# Fitting a nanobody to the helices of a SiaC family protein

How do you hold on to a surface where charged and oily side chains sit side by side? A binder must cover the hydrocarbon while repaying any charge it pulls out of water. That was the problem posed by a largely helical site on a SiaC family regulatory phosphoprotein domain-containing protein from the Bacteroidota/Chlorobiota group.

The target: MEDLIIRGEKKTYFTPDVNFSASTGICTISGESYQEETFEFFNRLIAWLEEYIVKIRKPIEMNYKLTYFNTSSARAIQEMVIMLKKYKDQGGNVTINWYYVDEEDSTYEEAEDMQAQVGIRFNMIKMEGND

The starting nanobody: QVQLVESGGGSVQAGGSLRLSCVASGDTLFIRVMGWFRQAPGKEREGVAALSVSLGLTYYADSVKGRFTVSLDNAKNTVYLQMNSLKPEDTALYYCAADRAVLTPQLEPKSYGYWGQGTQVTVSA

Folding the sequences together gives this model.
Amino acid sequence: MEDLIIRGEKKTYFTPDVNFSASTGICTISGESYQEETFEFFNRLIAWLEEYIVKIRKPIEMNYKLTYFNTSSARAIQEMVIMLKKYKDQGGNVTINWYYVDEEDSTYEEAEDMQAQVGIRFNMIKMEGND
Amino acid sequence: QVQLVESGGGSVQAGGSLRLSCVASGDTLFIRVMGWFRQAPGKEREGVAALSVSLGLTYYADSVKGRFTVSLDNAKNTVYLQMNSLKPEDTALYYCAADRAVLTPQLEPKSYGYWGQGTQVTVSA
């Protein structure tokens, strides 16, 4: 299977940058997500993860470096986390890193809620300076 | 909240065919797998066929391979089970199931979170 590389867009709507590596299992989503066609965008990411789990079954490191995301994006991200949780429960090796700037940010609160609702722990990583 | 409704069950003589349908409704956008299961009286529920919605991969129990075909129509909310060359041992209550995550093994009932109420298939000798 091939890598998933998507360059984010910042025009009428915002889509994040995506870099999912098939050879390493290191997956990064970064930037902002505010868009009307949220499910079409995130369905590509979730389908890629599904294929990786079914065909490769190696460790996954998911890195969320999101500075903003709307409610529909939050739901799609939660679906990704649910899939990763199920993989871990079936013996898969999963690491989730959630990067944040400030504990008062809505993205920090969303991550805390997702951990509780899904039942999986993230590494909460505070960003220092410019990334 | 996903609802699954099966239809198409009935009675048929051995060697006959039936086509089961399962319509998914509600929060269906992130369903990743749909499958068919069956339970004969006094037996445990067993996997029959499953389909990965996004990958298009199909999975069949050995007992039905070559006779049954699982498919998804273009609406993606309906899965079918075409059952050909039916045998009396295919008699069972057939259930549609679905889940929002990758399921391995795909024919294991405990891997599925959403279930229909079932449709009866009876095959006479």
């Amino acid at each position: 299977m091939e890598d998933l590389i998507i360059r984010g867009e910042k025009k009428t709507y915002f889509t994040p940058d995506v870099n999912f590596s098939a050879s390493t299992g290191i997956c990064t989503i970064s930037g902002e997500s505010y868009q009307e066609e949220t499910f079409e965008f995130f369905n590509r990411l979730i389908a890629w993860l599904e294929e990786y789990i079914v065909k490769i079954r190696k460790p996954i490191e998911m890195n969320y470096k999101l500075t903003y995301f709307n409610t529909s994006s939050a739901r799609a991200i939660q679906e990704m986390v649910i899939m990763l949780k199920k993989y871990k429960d079936q013996g898969g090796n999963v690491t989730i890193n959630w990067y944040y700037v400030d504990e008062e940010d809505s993205t920090y609160e969303e991550a805390e809620d997702m951990q509780a609702q899904v039942g999986i722990r993230f590494n909460m990583i505070k960003m220092e300076g410019n990334d | 909240q996903v609802q699954l409704v099966e239809s198409g069950g009935g009675s048929v003589q051995a060697g006959g065919s039936l086509r089961l349908s399962c319509v998914a409704s509600g929060d269906t956008l992130f369903i990743r797998v749909m499958g068919w299961f069956r339970q004969a009286p006094g037996k445990e529920r067993e996997g029959v066929a499953a389909l990965s919605v996004s990958l298009g991969l199909t999975y069949y129990a050995d007992s039905v391979k070559g006779r049954f075909t699982v498919s998804l129509d273009n609406a993606k909310n309906t899965v079918y089970l075409q059952m050909n060359s039916l045998k009396p041992e295919d008699t069972a209550l057939y259930y549609c199931a679905a889940d929002r995550a990758v399921l391995t093994p795909q024919l294991e009932p405990k891997s599925y979170g959403y279930w229909g109420q079932g449709t009866q298939v009876t095959v006479s000798a």

The structures and binding effects that follow were all computed, and only experiments could confirm them. Residues were numbered sequentially along each chain, without an antibody scheme. Each step made replacements in the reference, the best design so far, and was compared with it.

## 1. L29F and G113D

The predicted grip of the L29F, G113D variant tightened, and it became the reference. In CDR1, Leu29 had touched the target's Phe39, while the broader Phe29 also covered Glu40 and Asn43. In CDR3, Asp113 formed a salt bridge with the target's Lys86, where glycine had made no steady contact. Either replacement could have helped.

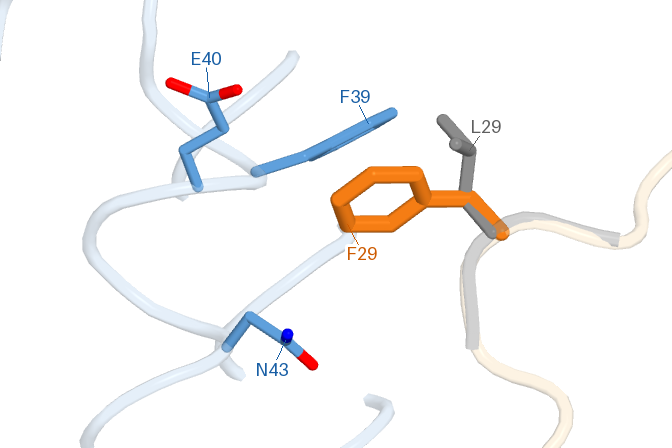
L29F beside target Phe39, Glu40 and Asn43, with the old side chain gray, the new one orange and target residues blue. Each close-up shows one of several predicted models, with close polar atoms joined by dashes; the text goes by what most predictions agree on, which may be fewer bonds.

## 2. D99N

D99N was expected to weaken the complex greatly, and we kept the reference. Asp99 in CDR3 had also formed a salt bridge with the target's Lys86, and with asparagine no reliable binding geometry emerged. The shapes are nearly identical, so the lost charge was the likely cause.

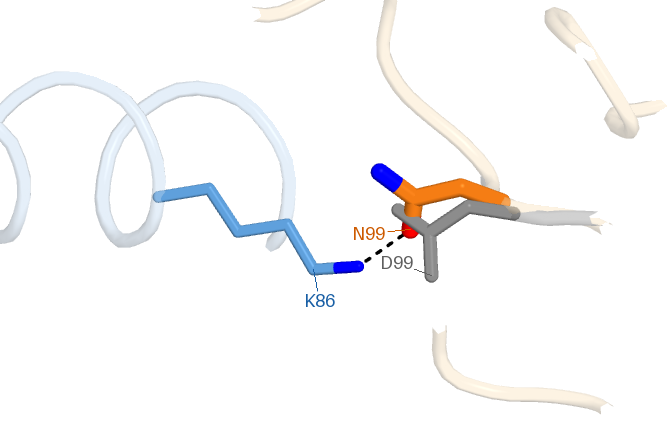
D99N beside target Lys86.

## 3. S52L and V53I

With S52L and V53I in CDR2, predicted affinity rose sharply, and both were carried forward. Binder residue 52 traded a hydrogen bond to the target's Glu50 for hydrophobic contact with Val54, and the binder's Ser54 lost its own bond to Glu50. Residue 53 made no steady contact before or after. Burying hydrocarbon plausibly outweighed those bonds, though neither replacement was tested alone.

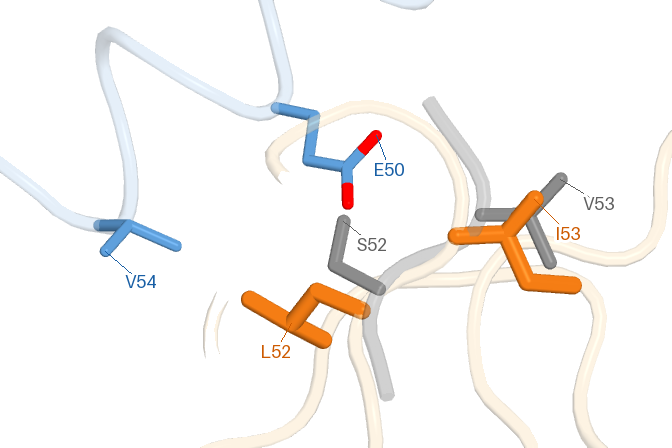
S52L and V53I with target Glu50 and Val54.

## 4. S54N

S54N was a probable wash for binding, so the reference stood. The binder's Ser54 had grazed the target's Ala47 and Glu50, and asparagine made a hydrogen bond to Glu50. Why no gain? Perhaps water had served that carboxylate equally well.

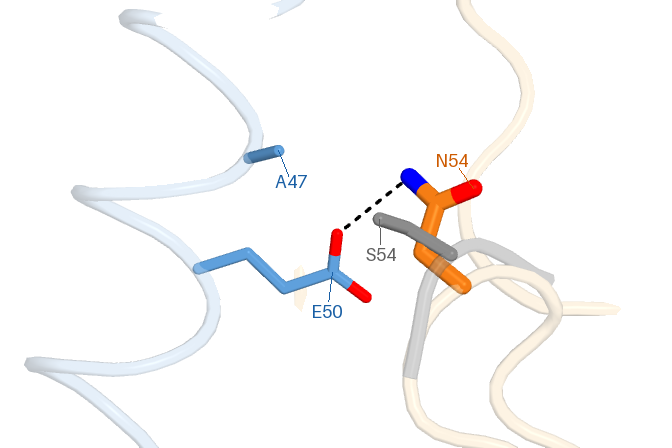
S54N beside target Ala47 and Glu50.

## 5. R32G and T104I

The modelled grip of the R32G, T104I variant loosened greatly, and we dropped it. Arg32 in CDR1 had hydrogen-bonded to the target's Asn43, paired with Glu50's charge and rested against Ile46 and Met83. Glycine only brushed Glu50. In CDR3, Ile104 still touched the target's Arg57 but lost threonine's hydrogen bonds to Arg57 and Gln90. Both losses could have mattered.

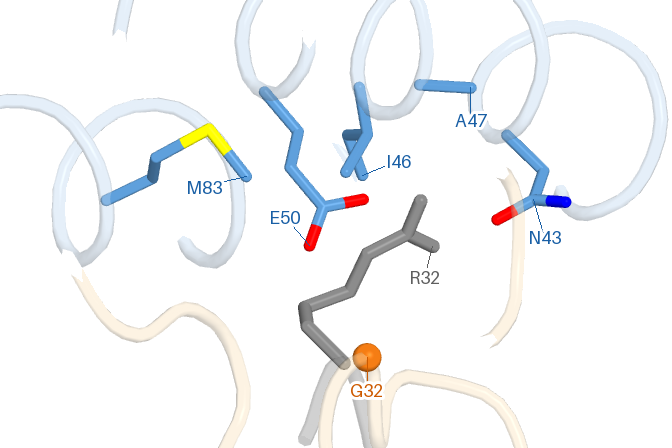
R32G with target Asn43, Ile46, Ala47, Glu50 and Met83.

## 6. F29L and T104K

F29L with T104K was expected to leave a far weaker complex, and neither was kept. The variant had no dependable placement, so its contacts could not explain the result. It had given up both the ring over the target's Phe39 and the threonine bonded to Arg57, where lysine might have met repulsion.

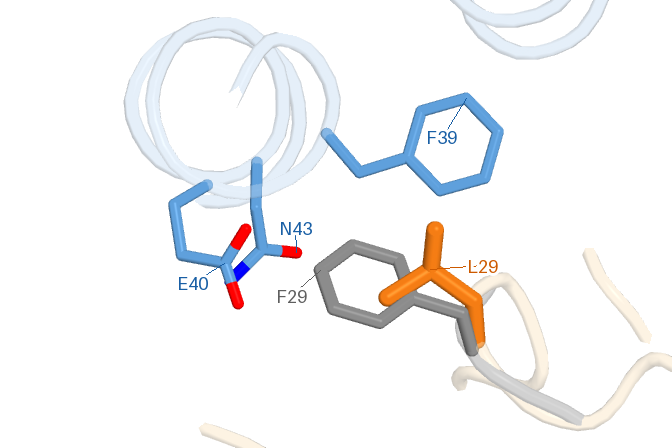
F29L, laid onto the earlier design's pose, with target Phe39, Glu40 and Asn43.

## 7. R32K

As a result of R32K, computed affinity fell steeply, and arginine stayed. Lysine retained the target's Asn43 and Ile46 but lost the Glu50 salt bridge and the Met83 contact. Positive charge alone was evidently not enough: arginine's longer reach and flat guanidinium group probably let it serve all these partners at once.

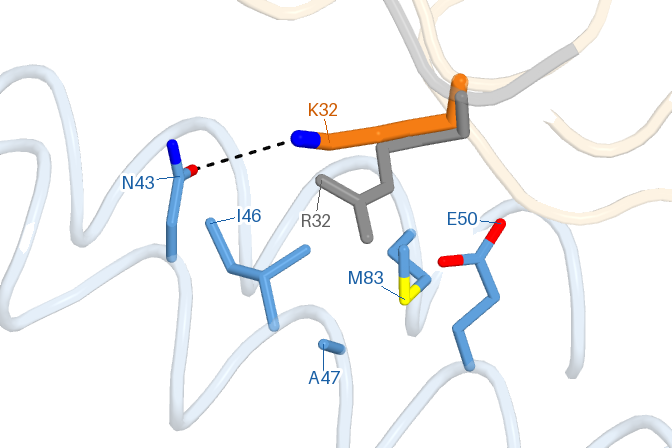
R32K with target Asn43, Ile46, Ala47, Glu50 and Met83.

## 8. F29I and L55F

F29I with L55F was a probable large impairment, and was discarded. Ile29 reached only the target's Phe39. In CDR2, Leu55 had lain across the target's Glu50, Glu51 and Val54, whereas phenylalanine met Ala47 and Glu51. Either reduced coverage at 29 or a poorer fit at 55 could have been responsible.

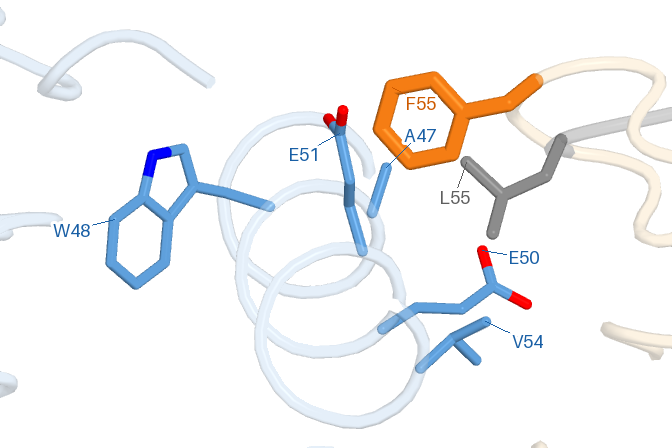
L55F with target Ala47, Trp48, Glu50, Glu51 and Val54.

## 9. S54N and L57I

The predicted grip of the S54N, L57I variant neither tightened nor loosened, and we kept the reference. Asn54 again bonded to the target's Glu50. Residue 57 in CDR2 only skimmed the target's Val54 as either isomer, so its branching probably mattered little.

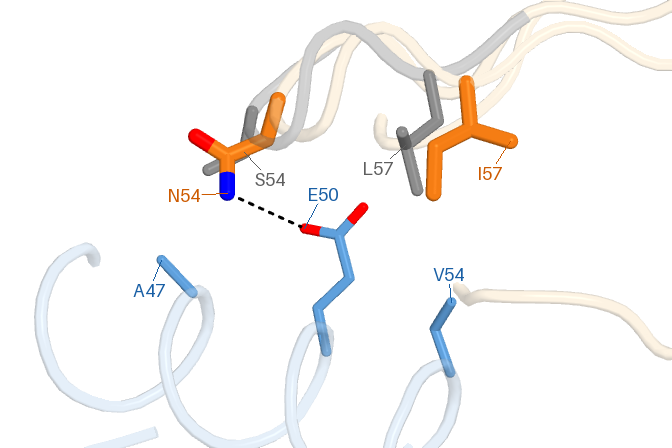
S54N and L57I with target Ala47, Glu50 and Val54.

## 10. L55R and T104S

L55R with T104S was expected to weaken the complex severely, and both were rejected. Arginine might have seemed a natural partner for the target's Glu50 and Glu51, but the variant found no trustworthy pose. Leucine's fit against Val54 may have been missed, or threonine's methyl group near Arg57; we could not tell which.

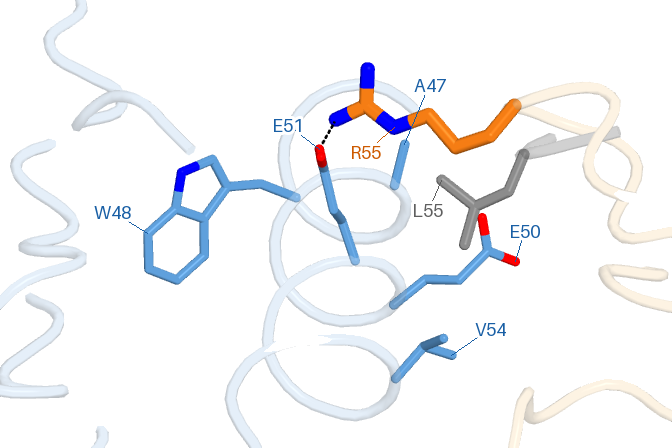
L55R with target Ala47, Trp48, Glu50, Glu51 and Val54.

## 11. F29L and Y59W

With F29L and Y59W, predicted affinity dropped sharply, leaving the reference in place. Leu29 lost the target's Glu40 and Asn43. In CDR2, Trp59 made no steady contact where tyrosine had brushed the target's Val54, and the binder's Leu55 slipped off Glu50 and Val54. Both loops thus seemed less well seated.

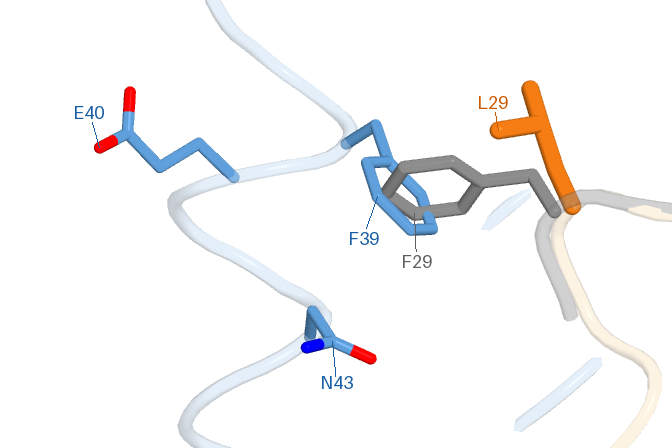
F29L beside target Phe39, Glu40 and Asn43.

## 12. L52N and D113S

L52N with D113S was a probable major setback, and we set it aside. Asn52 exchanged contact with the target's Val54 for a hydrogen bond to Glu50, while Ser113 lost the Lys86 salt bridge. New polar bonds, including one from the binder's Ser54, apparently could not repay the combined losses.

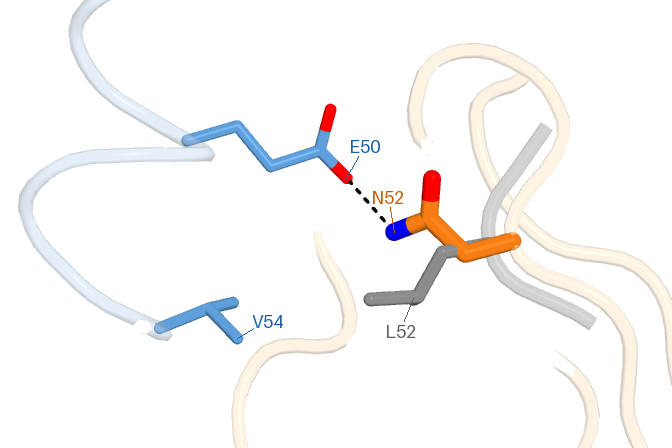
L52N beside target Glu50 and Val54.

## 13. L103F

The modelled grip of the L103F variant tightened, making it the reference. Leu103 in CDR3 had hardly reached the target's Gln90. Phenylalanine settled against Ile53, Val54, Met83 and Tyr87, and gained a backbone hydrogen bond with Gln90. Filling this hydrophobic patch probably explained the improvement, even though the binder's Arg32 lost touch with Met83.

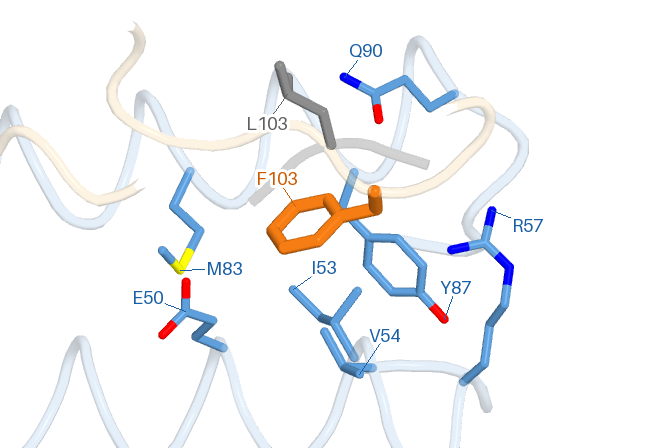
L103F with target Glu50, Ile53, Val54, Arg57, Met83, Tyr87 and Gln90.

## 14. A101M

A101M was expected to weaken the complex drastically, so alanine remained. This small CDR3 residue had nestled against the target's Met83 and Lys86, and with methionine no convincing arrangement appeared. Most likely there was no room for a longer side chain.

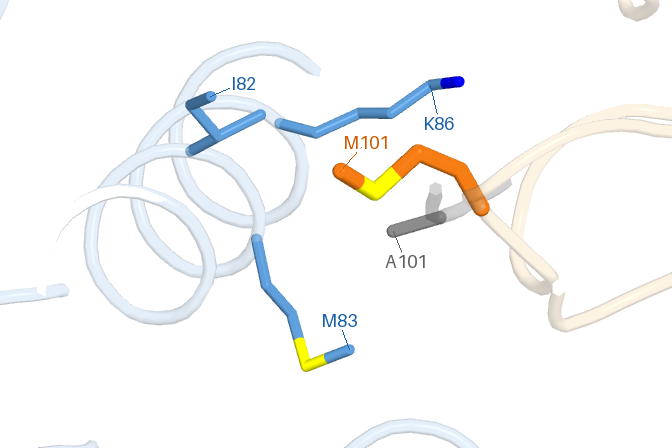
A101M beside target Ile82, Met83 and Lys86.

## 15. F29I and S111D

Following F29I and S111D, computed affinity decreased greatly, and neither was retained. Ile29 again held only the target's Phe39, and the binder's Phe30 lost Arg75. In CDR3, Asp111 stayed at the fringe of the target's Lys86 and Gln90, as serine had, without a salt bridge. Every variant that gave up Phe29 had fared much worse, suggesting the ring mattered, although each carried another replacement.

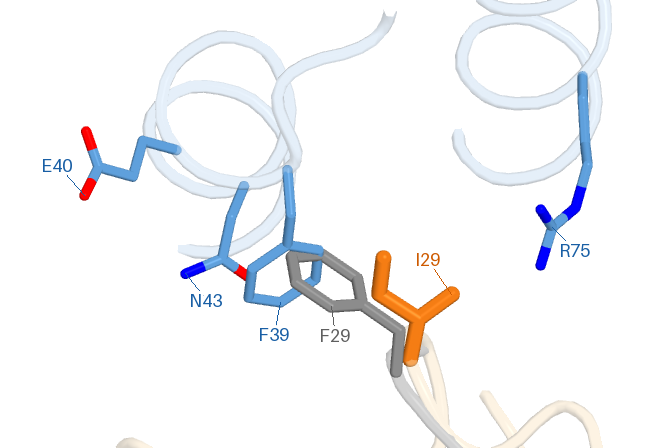
F29I with target Phe39, Glu40, Asn43 and Arg75.

## 16. S54N and S111N

S54N with S111N was a probable draw, and the reference stood. Asn54 leaned on the target's Glu50, and Asn111 turned serine's glancing contacts into hydrogen bonds with Lys86 and Gln90. However, the binder's Arg100 lost contact with the target's Glu79 and Ile82 and approached the like-charged Arg75, perhaps cancelling any gain.

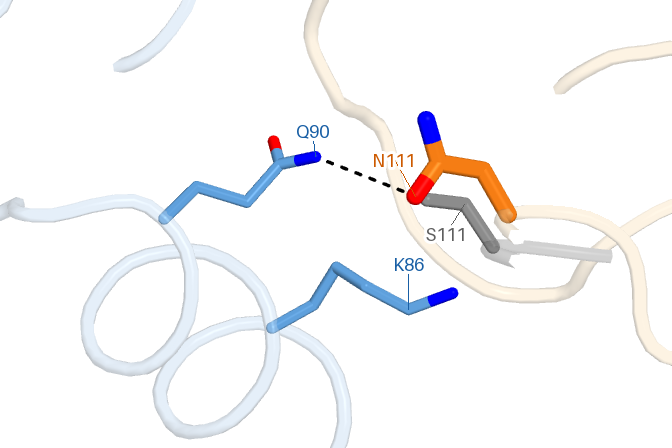
S111N beside target Lys86 and Gln90.

## 17. S111N

The predicted grip of the S111N variant was essentially unchanged, and serine stayed. The same hydrogen bonds formed, and the binder's Arg100 again sat near the target's Arg75. That shift therefore had not required S54N.

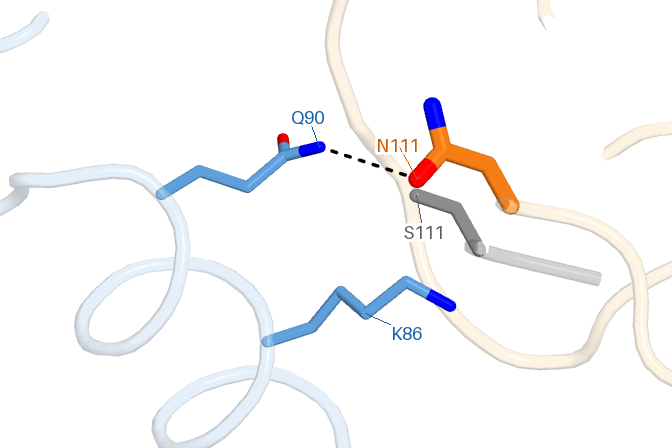
S111N on its own beside target Lys86 and Gln90.

## What this target wanted

The best design came from step 13 and carried L29F, S52L, V53I, L103F and G113D. Its interface was confidently modelled, and it was predicted to bind far better than the start.

Its sequence: QVQLVESGGGSVQAGGSLRLSCVASGDTFFIRVMGWFRQAPGKEREGVAALLISLGLTYYADSVKGRFTVSLDNAKNTVYLQMNSLKPEDTALYYCAADRAVFTPQLEPKSYDYWGQGTQVTVSA

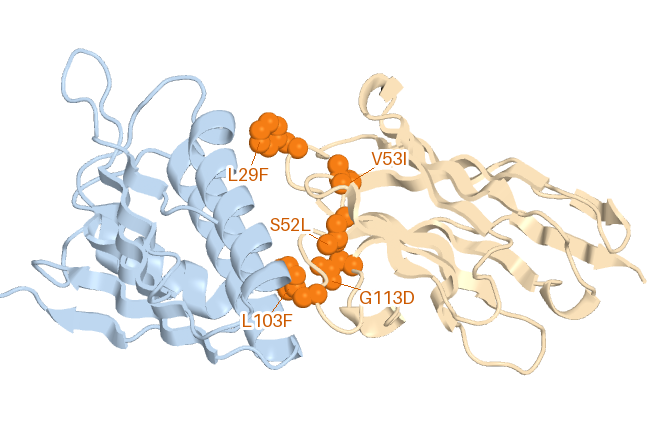
The final complex, with the target pale blue, the binder pale orange and side chains differing from the start as orange spheres.

The predictions favored aromatic rings at binder positions 29, over the target's Phe39, Glu40 and Asn43, and 103, against Ile53, Val54, Met83 and Tyr87. They favored arginine at 32 for Glu50 and Asn43, a small residue at 101, and aspartate at 99 for Lys86. Paired replacements also pointed to aspartate at 113, leucine at 52 and 55, and threonine at 104. The binder's Asp27, Phe30 and Arg100 engaged the target's Arg75 and Glu79 region, but were never varied.

The changes to avoid, by these predictions, were neutralizing 99, swapping out arginine at 32, enlarging 101 and probably removing the ring at 29. Extra hydrogen bonds from 54 or 111 brought no computed benefit. The models preferred well-fitted hydrophobic side chains with the key salt bridges intact.